# Minibinder substitutions against a PemK/MazF family toxin

The target is a type II toxin-antitoxin system PemK/MazF family toxin from Eggerthellaceae.

Target sequence: MTASPEPLEVWLCRFRFLDAPEVKKVRPAVILEADEGALVAVAVKVTSHAPRDEPGEFEVADLVRAGLLRRSTVRCSQAIEMPFNDLIRRIGELAPADAAKLADGIREAGIARDA

Starting binder sequence: SMEQFLSAYSLFASLLRAPSKQKRIYARILAKLAEVLFGEDAPLFAAFLDEQKNNYEIYVRGGKVYARDKKTGRVLNEEEIYRAWQEFVRRNRQ

Co-folded model of the target and the binder:
Amino acid sequence: MTASPEPLEVWLCRFRFLDAPEVKKVRPAVILEADEGALVAVAVKVTSHAPRDEPGEFEVADLVRAGLLRRSTVRCSQAIEMPFNDLIRRIGELAPADAAKLADGIREAGIARDA
Amino acid sequence: SMEQFLSAYSLFASLLRAPSKQKRIYARILAKLAEVLFGEDAPLFAAFLDEQKNNYEIYVRGGKVYARDKKTGRVLNEEEIYRAWQEFVRRNRQ
């Protein structure tokens, strides 16, 4: 990895899922925070499903700038801490309007992971 | 735009009430958001927020953000807050 992730960037990442934690899948995520000293990032999941009627979900309006190929939803309630090793590559960044929606989403969902 | 400004301002309101760990995360996102939304005016936005924090109690109710003057009790609505930001920019860029 040649550049550190920054907030509001979209990256392809390896994710472990609770029902099959031994299998990592590659999915896009929006970076919220990167700790270069600890080599960990906090990110929120992007999915191809339509937004649910739940706090902190929004549909990405500018797919091209975000590096997304199809209808995509950011799920701010699904923040995950992951090592930099699981960040594969940057595919884009949120356009200003989408970044503002992210701010609304993280405020609505409440980012309070970890003890 | 007013909508984008209010998203950033409302995140700041949440930052002010957040526990230390959340406060740090919100602050980093807000800093980057200010750069994306306001460009060269991002430092002015930071100064504006500091002034707002000192003069107003900032809160969200019914999905809208408000600022209550600590001295007078007058409450600013979203349009008034945005106008205050526009005036702050005009005053401090000249």
């Amino acid at each position: 990895m040649t550049a550190s992730p920054e907030p509001l960037e979209v990256w392809l990442c390896r994710f472990r899922f609770l029902d099959a934690p031994e299998v990592k899948k590659v999915r896009p995520a929006v970076i919220l925070e990167a700790d270069e000293g600890a080599l960990v990032a906090v990110a929120v999941k992007v999915t191809s499903h339509a937004p649910r009627d739940e706090p902190g979900e929004f549909e990405v309006a500018d797919l091209v700038r975000a590096g997304l190929l199809r209808r995509s939803t950011v799920r701010c309630s699904q923040a995950i801490e992951m090592p930099f090793n699981d960040l594969i590559r940057r595919i884009g960044e949120l356009a200003p309007a989408d970044a503002a929606k992210l701010a609304d989403g993280i405020r609505e969902a409440g980012i309070a992971r970890d003890a | 735009s007013m909508e984008q400004f209010l998203s950033a301002y409302s995140l700041f309101a949440s930052l002010l009430r957040a526990p230390s760990k959340q406060k740090r995360i919100y602050a980093r996102i807000l800093a980057k958001l200010a750069e994306v939304l306001f460009g060269e005016d991002a430092p002015l936005f930071a100064a504006f927020l500091d002034e707002q924090k000192n003069n107003y109690e900032i809160y969200v109710r019914g999905g809208k953000v408000y600022a209550r003057d600590k001295k007078t009790g007058r409450v600013l609505n979203e349009e008034e807050i945005y106008r205050a930001w526009q005036e702050f920019v005009r005053r401090n860029r000249q």

All structures and binding outcomes here are computed predictions, and none has been measured.

## Step 1: L33->M

Problem: Binder L33, in helix 2, packs against target A99. If the budget covers only variants predicted to bind better, does L33->M qualify?

Solution: It doesn't; predicted binding goes down, and the starting design remains the running best. Methionine contacts target A103 instead, and its longer, more flexible chain may fit less snugly.

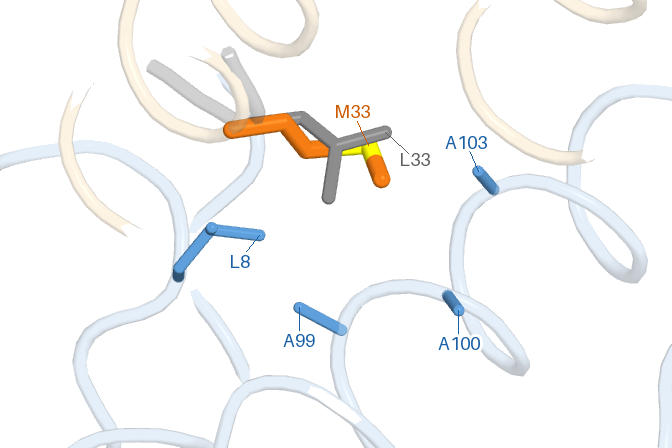
L33->M, with the old side chain gray, the new one orange, and target L8, A99, A100 and A103 blue. The close-ups each come from a single predicted structure, whose polar contacts are dashed; the text goes by what most predictions agree on, which may be fewer bonds.

## Step 2: K32->H

Problem: Binder K32, in helix 2, forms a salt bridge with target E6 and rests on P7 and L8. Is K32->H an upgrade over the running best?

Solution: No, it's a predicted downgrade. Histidine keeps the packing but only hydrogen-bonds to E6, and binder R28 loses its salt bridge with target E33. A long, positive side chain probably suits this site better.

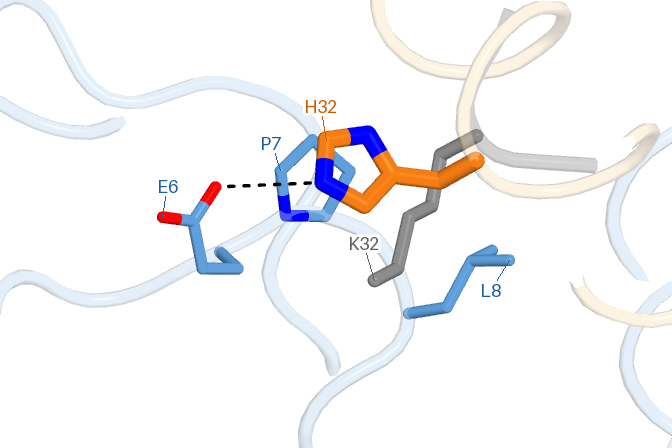
K32->H beside target E6, P7 and L8.

## Step 3: K64->R

Problem: Binder K64, in strand 2, has no consistent target contact. How does K64->R look for binding?

Solution: Unremarkable, with predicted binding about the same, so lysine stays. Arginine also lacks a lasting contact, although binder R28 gains a hydrogen bond to the backbone of target A34.

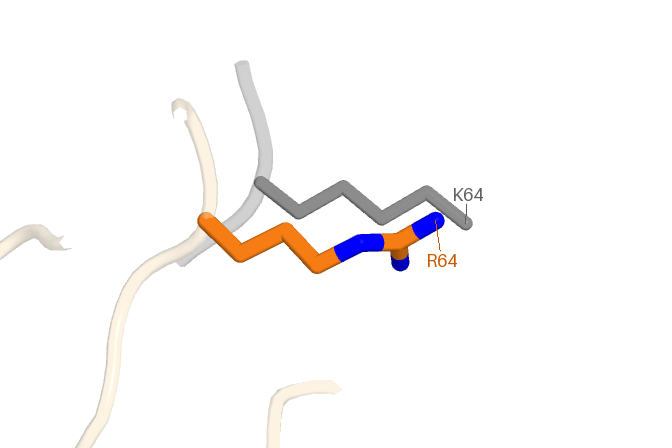
K64->R, with no target residue near enough to draw.

## Step 4: S10->W

Problem: Binder S10, in helix 1, lies against target R107. What is the expected outcome of S10->W?

Solution: Probably unchanged binding, so serine stays. Tryptophan still touches only R107, suggesting that its extra bulk finds little to grip.

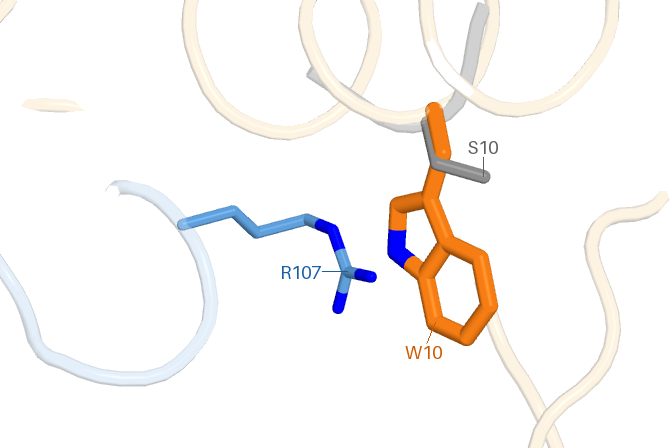
S10->W beside target R107.

## Step 5: K32->V and L37->W

Problem: In helix 2, binder K32 pairs with target E6 and touches P7 and L8, while binder L37 meets target P96. How would K32->V with L37->W change engagement?

Solution: Predicted engagement weakens greatly, and both are dropped. The binder can no longer be placed reliably. Lost charge or crowding by tryptophan could be responsible, but this variant cannot separate them.

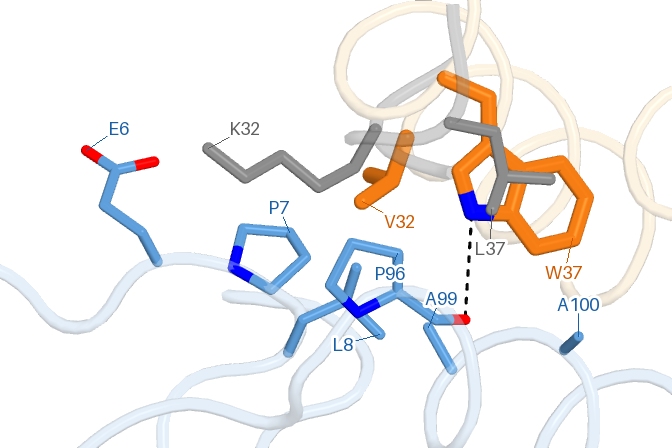
K32->V and L37->W with target E6, P7, L8, P96, A99 and A100.

## Step 6: I29->M

Problem: Binder I29, in helix 2, packs against target L32 and I106. Does I29->M earn a place in a budget reserved for improvements?

Solution: It doesn't; modelled binding falls. Methionine shifts to target L8 and L102, and binder L11 loses target I106, although binder V36 gains target L8. The longer chain seems to disturb this hydrophobic cluster.

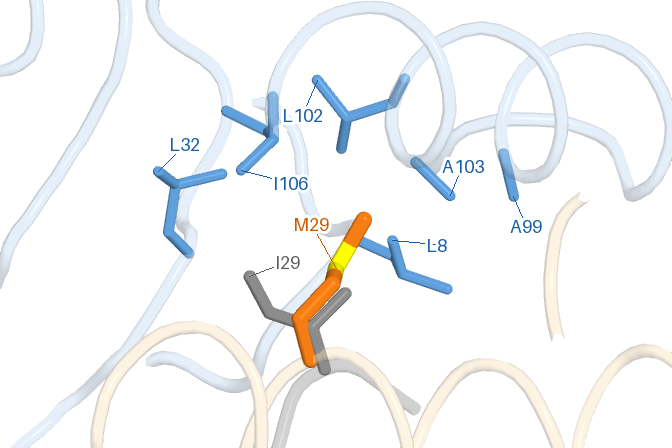
I29->M among target L8, L32, L102 and I106.

## Step 7: P19->G and R28->Q

Problem: Binder P19, in a loop, has no stable target contact. Binder R28, in helix 2, lies against target E33 and forms a salt bridge with it. Is P19->G with R28->Q an upgrade?

Solution: Yes, it's a predicted upgrade, and both substitutions enter the running best. G19 grazes target D114, and Q28 touches E33 without the bridge. Binder R24 and I25 gain contacts with target E33 and V42, respectively. Helix 2 may settle more closely, but neither substitution can be credited alone.

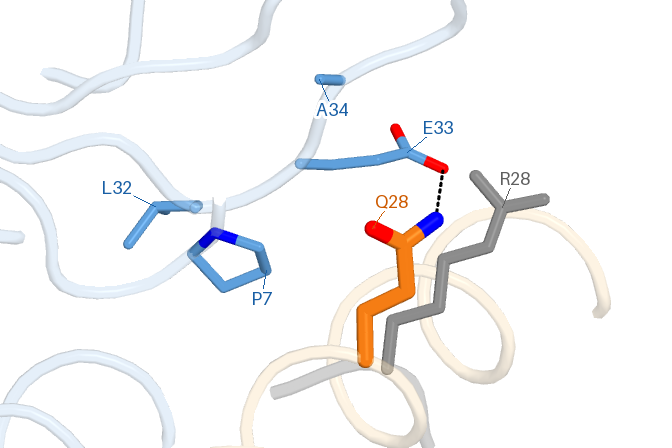
R28->Q beside target P7, L32, E33 and A34.

## Step 8: V36->E

Problem: Binder V36, in helix 2, rests on target P96. How does V36->E look for binding?

Solution: Poor; predicted binding deteriorates, and valine stays. Glutamate keeps the P96 contact and forms a salt bridge with target R65, but sits near target E93. Repulsion and the cost of shedding water likely outweigh the new bridge.

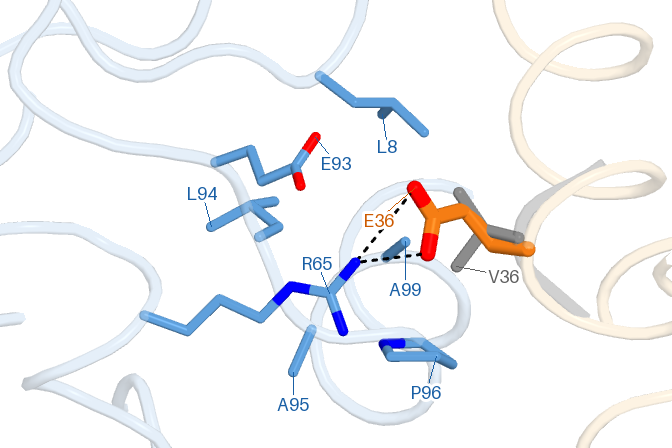
V36->E with target residues including R65, E93 and P96.

## Step 9: L11->K and K32->E

Problem: Binder L11, in helix 1, touches target I106, while binder K32 bridges to target E6 and contacts P7 and L8. What is the expected outcome of L11->K with K32->E?

Solution: Probably greatly diminished binding, so neither is kept. No dependable bound arrangement emerges. Lysine would bring charge onto a hydrophobic patch, and glutamate would face the negative E6; either could do the damage.

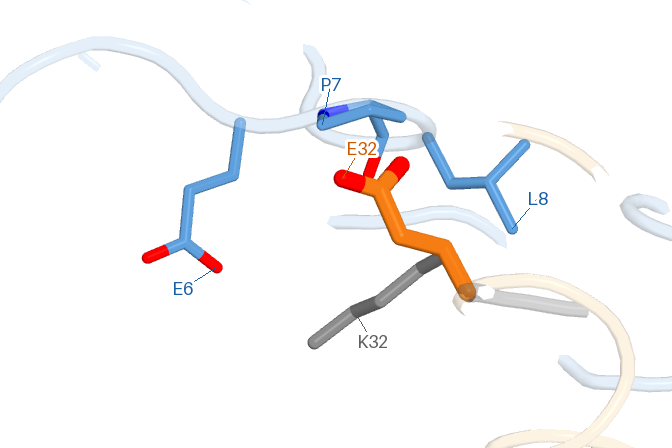
K32->E, laid onto the earlier design's pose, beside target E6, P7 and L8.

## Step 10: Q22->Y

Problem: Binder Q22, in helix 2, hydrogen-bonds to the backbone of target I111. How would Q22->Y change engagement?

Solution: It weakens modelled engagement and is dropped. Tyrosine hydrogen-bonds to target R113 and leans on D114, which apparently does not repay the loss of the backbone bond.

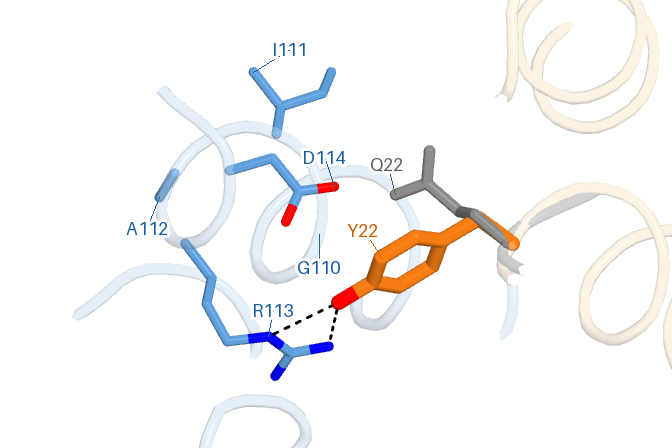
Q22->Y beside target G110 through D114.

## Step 11: Q22->N

Problem: Q22->N shortens the binder side chain that bonds to the backbone of target I111. With funds only for improvements, does it qualify?

Solution: It doesn't; computed binding goes down. Asparagine only brushes target I111, A112 and D114. It offers the same amide but, one carbon shorter, probably cannot reach far enough.

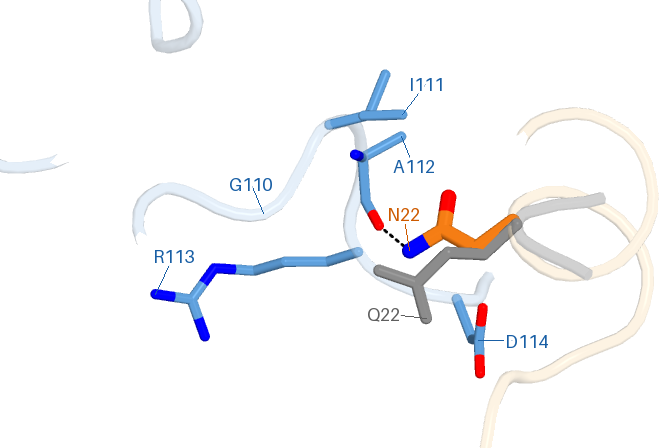
Q22->N near target I111, A112 and D114.

## Step 12: Q4->V and L11->P

Problem: In helix 1, binder Q4 touches target A100, and binder L11 touches target I106. Is Q4->V with L11->P an upgrade?

Solution: No, it's a large predicted downgrade, and both are discarded. The binder's placement becomes uncertain. Proline, which disrupts helices, is the likelier cause, though it is not tested alone.

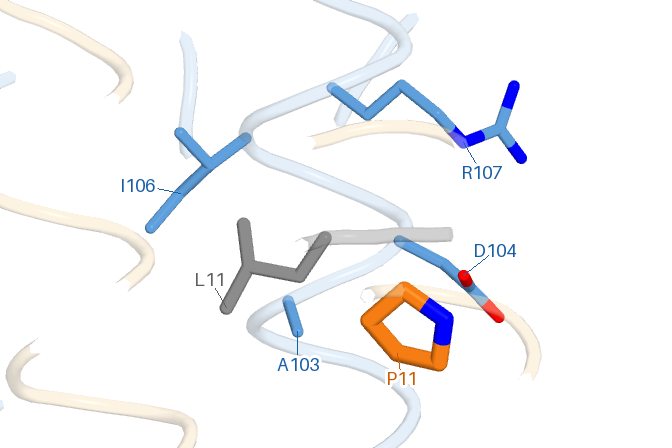
L11->P with target A103, D104, I106 and R107.

## Step 13: L37->F

Problem: Binder L37, in helix 2, sits against target P96. How does L37->F look for binding?

Solution: Unremarkable, with predicted binding essentially unchanged, so leucine stays. Phenylalanine reaches target A99 and A100 as well as P96, but binder Q4 loses target A100 and binder S14 loses target R107. The gains and losses may cancel.

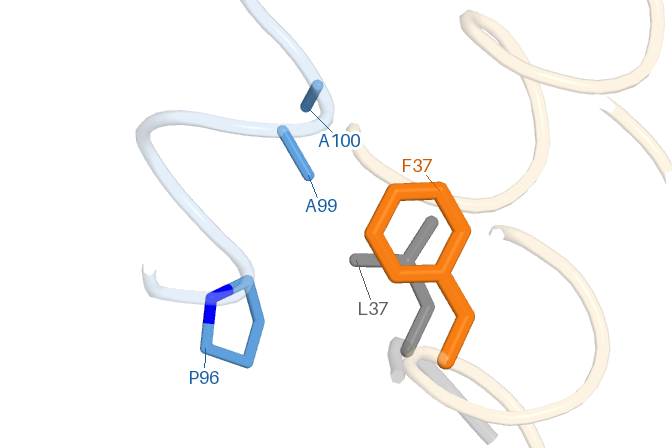
L37->F beside target P96, A99 and A100.

## Step 14: I58->L

Problem: Binder I58, in strand 1, makes no persistent target contact. What is the expected outcome of I58->L?

Solution: Probably improved binding, and L58 joins the running best. Leucine also stays off the interface, while binder K21 gains a contact with target A115. The effect may be indirect; the contacts do not clearly explain it.

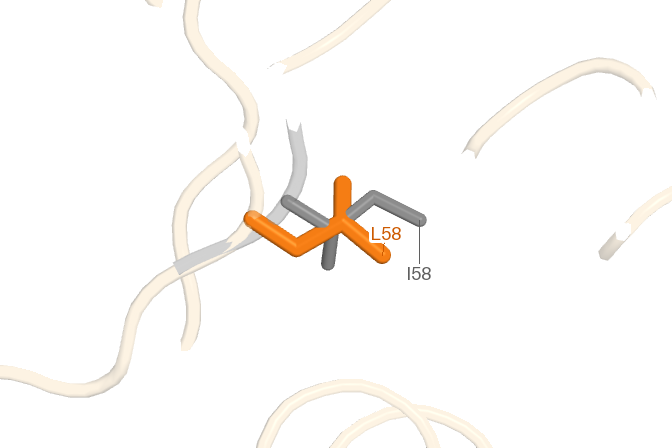
I58->L, with no target residue close enough to show.

## Step 15: Q22->H

Problem: In the new running best, binder Q22 still bonds to the backbone of target I111. How would Q22->H change engagement?

Solution: It sharply weakens predicted engagement, so glutamine stays. Histidine merely skims target R113. Binder K21 loses target A112 and A115, and binder Y26 loses its hydrogen bond to the backbone of target I106. All three replacements for Q22 forfeit the I111 bond, suggesting that it anchors this region.

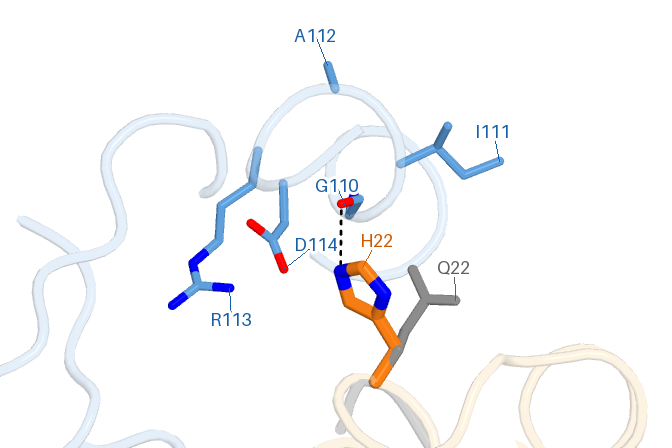
Q22->H near target G110 through D114.

## Step 16: I29->V

Problem: Binder I29 now contacts target L8, L32 and I106. Does I29->V qualify for a budget limited to improvements?

Solution: It qualifies; predicted binding goes up, and V29 enters the running best. Valine keeps target L32 and I106 but gives up L8. Together with the methionine result, this suggests a tight site suited to a compact side chain.

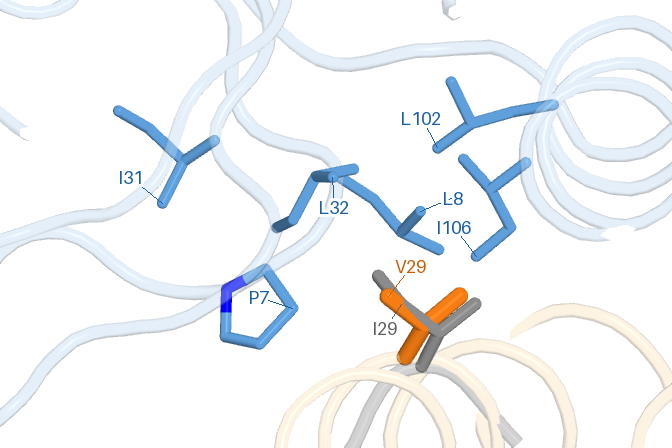
I29->V among target residues including L8, L32 and I106.

## Step 17: Q28->R

Problem: Binder Q28 rests on target E33 and hydrogen-bonds to the backbone of target A34. Is Q28->R, which restores the starting residue, an upgrade?

Solution: No, it's a predicted sideways move, and glutamine stays. Arginine touches E33 with neither the backbone bond nor a salt bridge. The two residues seem interchangeable here, which cautions against crediting step 7 to Q28 alone.

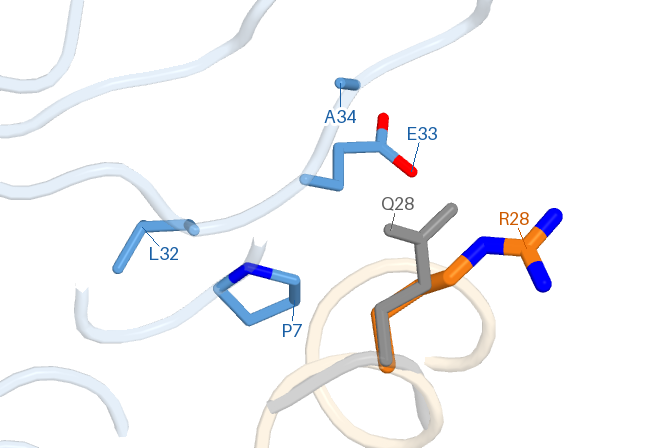
Q28->R beside target P7, L32, E33 and A34.

## What the target wants from a binder

The best design overall carries P19->G, R28->Q, I29->V and I58->L. It is predicted to bind far better than the start, with a confidently modelled interface.

Final binder sequence: SMEQFLSAYSLFASLLRAGSKQKRIYAQVLAKLAEVLFGEDAPLFAAFLDEQKNNYELYVRGGKVYARDKKTGRVLNEEEIYRAWQEFVRRNRQ

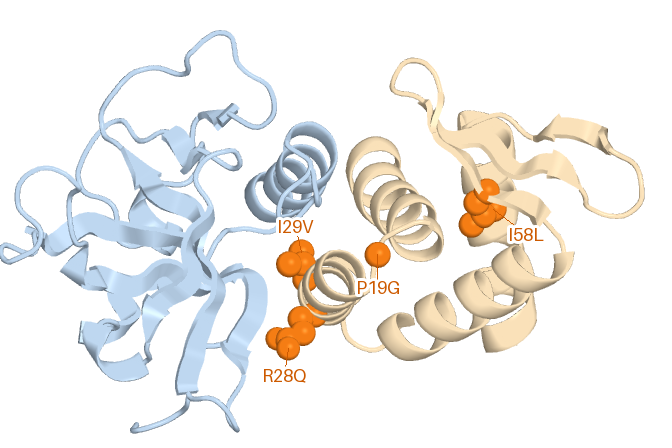
The final complex, with the target pale blue, the binder pale orange and side chains that differ from the start as orange spheres.

The predictions favor two binder helices that cover the target's hydrophobic surface. Binder L11, Y26 and V29 gather around target I106, binder I25 reaches target V42 and I111, and binder L33, V36 and L37 cover target A99 and P96. Compact valine does best at position 29, and leucine beats methionine at 33.

Around this core, they favor glutamine at binder position 22 for the backbone of target I111, and lysine at 32 for target E6. Binder S7, K21 and R24 make polar contacts with target D104, E81 and E33, respectively, though no step tests them. Position 28 accepts glutamine or arginine, and leucine is preferred at 58, off the interface.

The predictions argue against replacing binder Q22 or K32, placing methionine at 29 or 33, or putting a negative charge at 36. Charge or proline at 11 also looks risky, on the evidence of paired substitutions only. Tryptophan at 10 and phenylalanine at 37 add bulk without a predicted gain.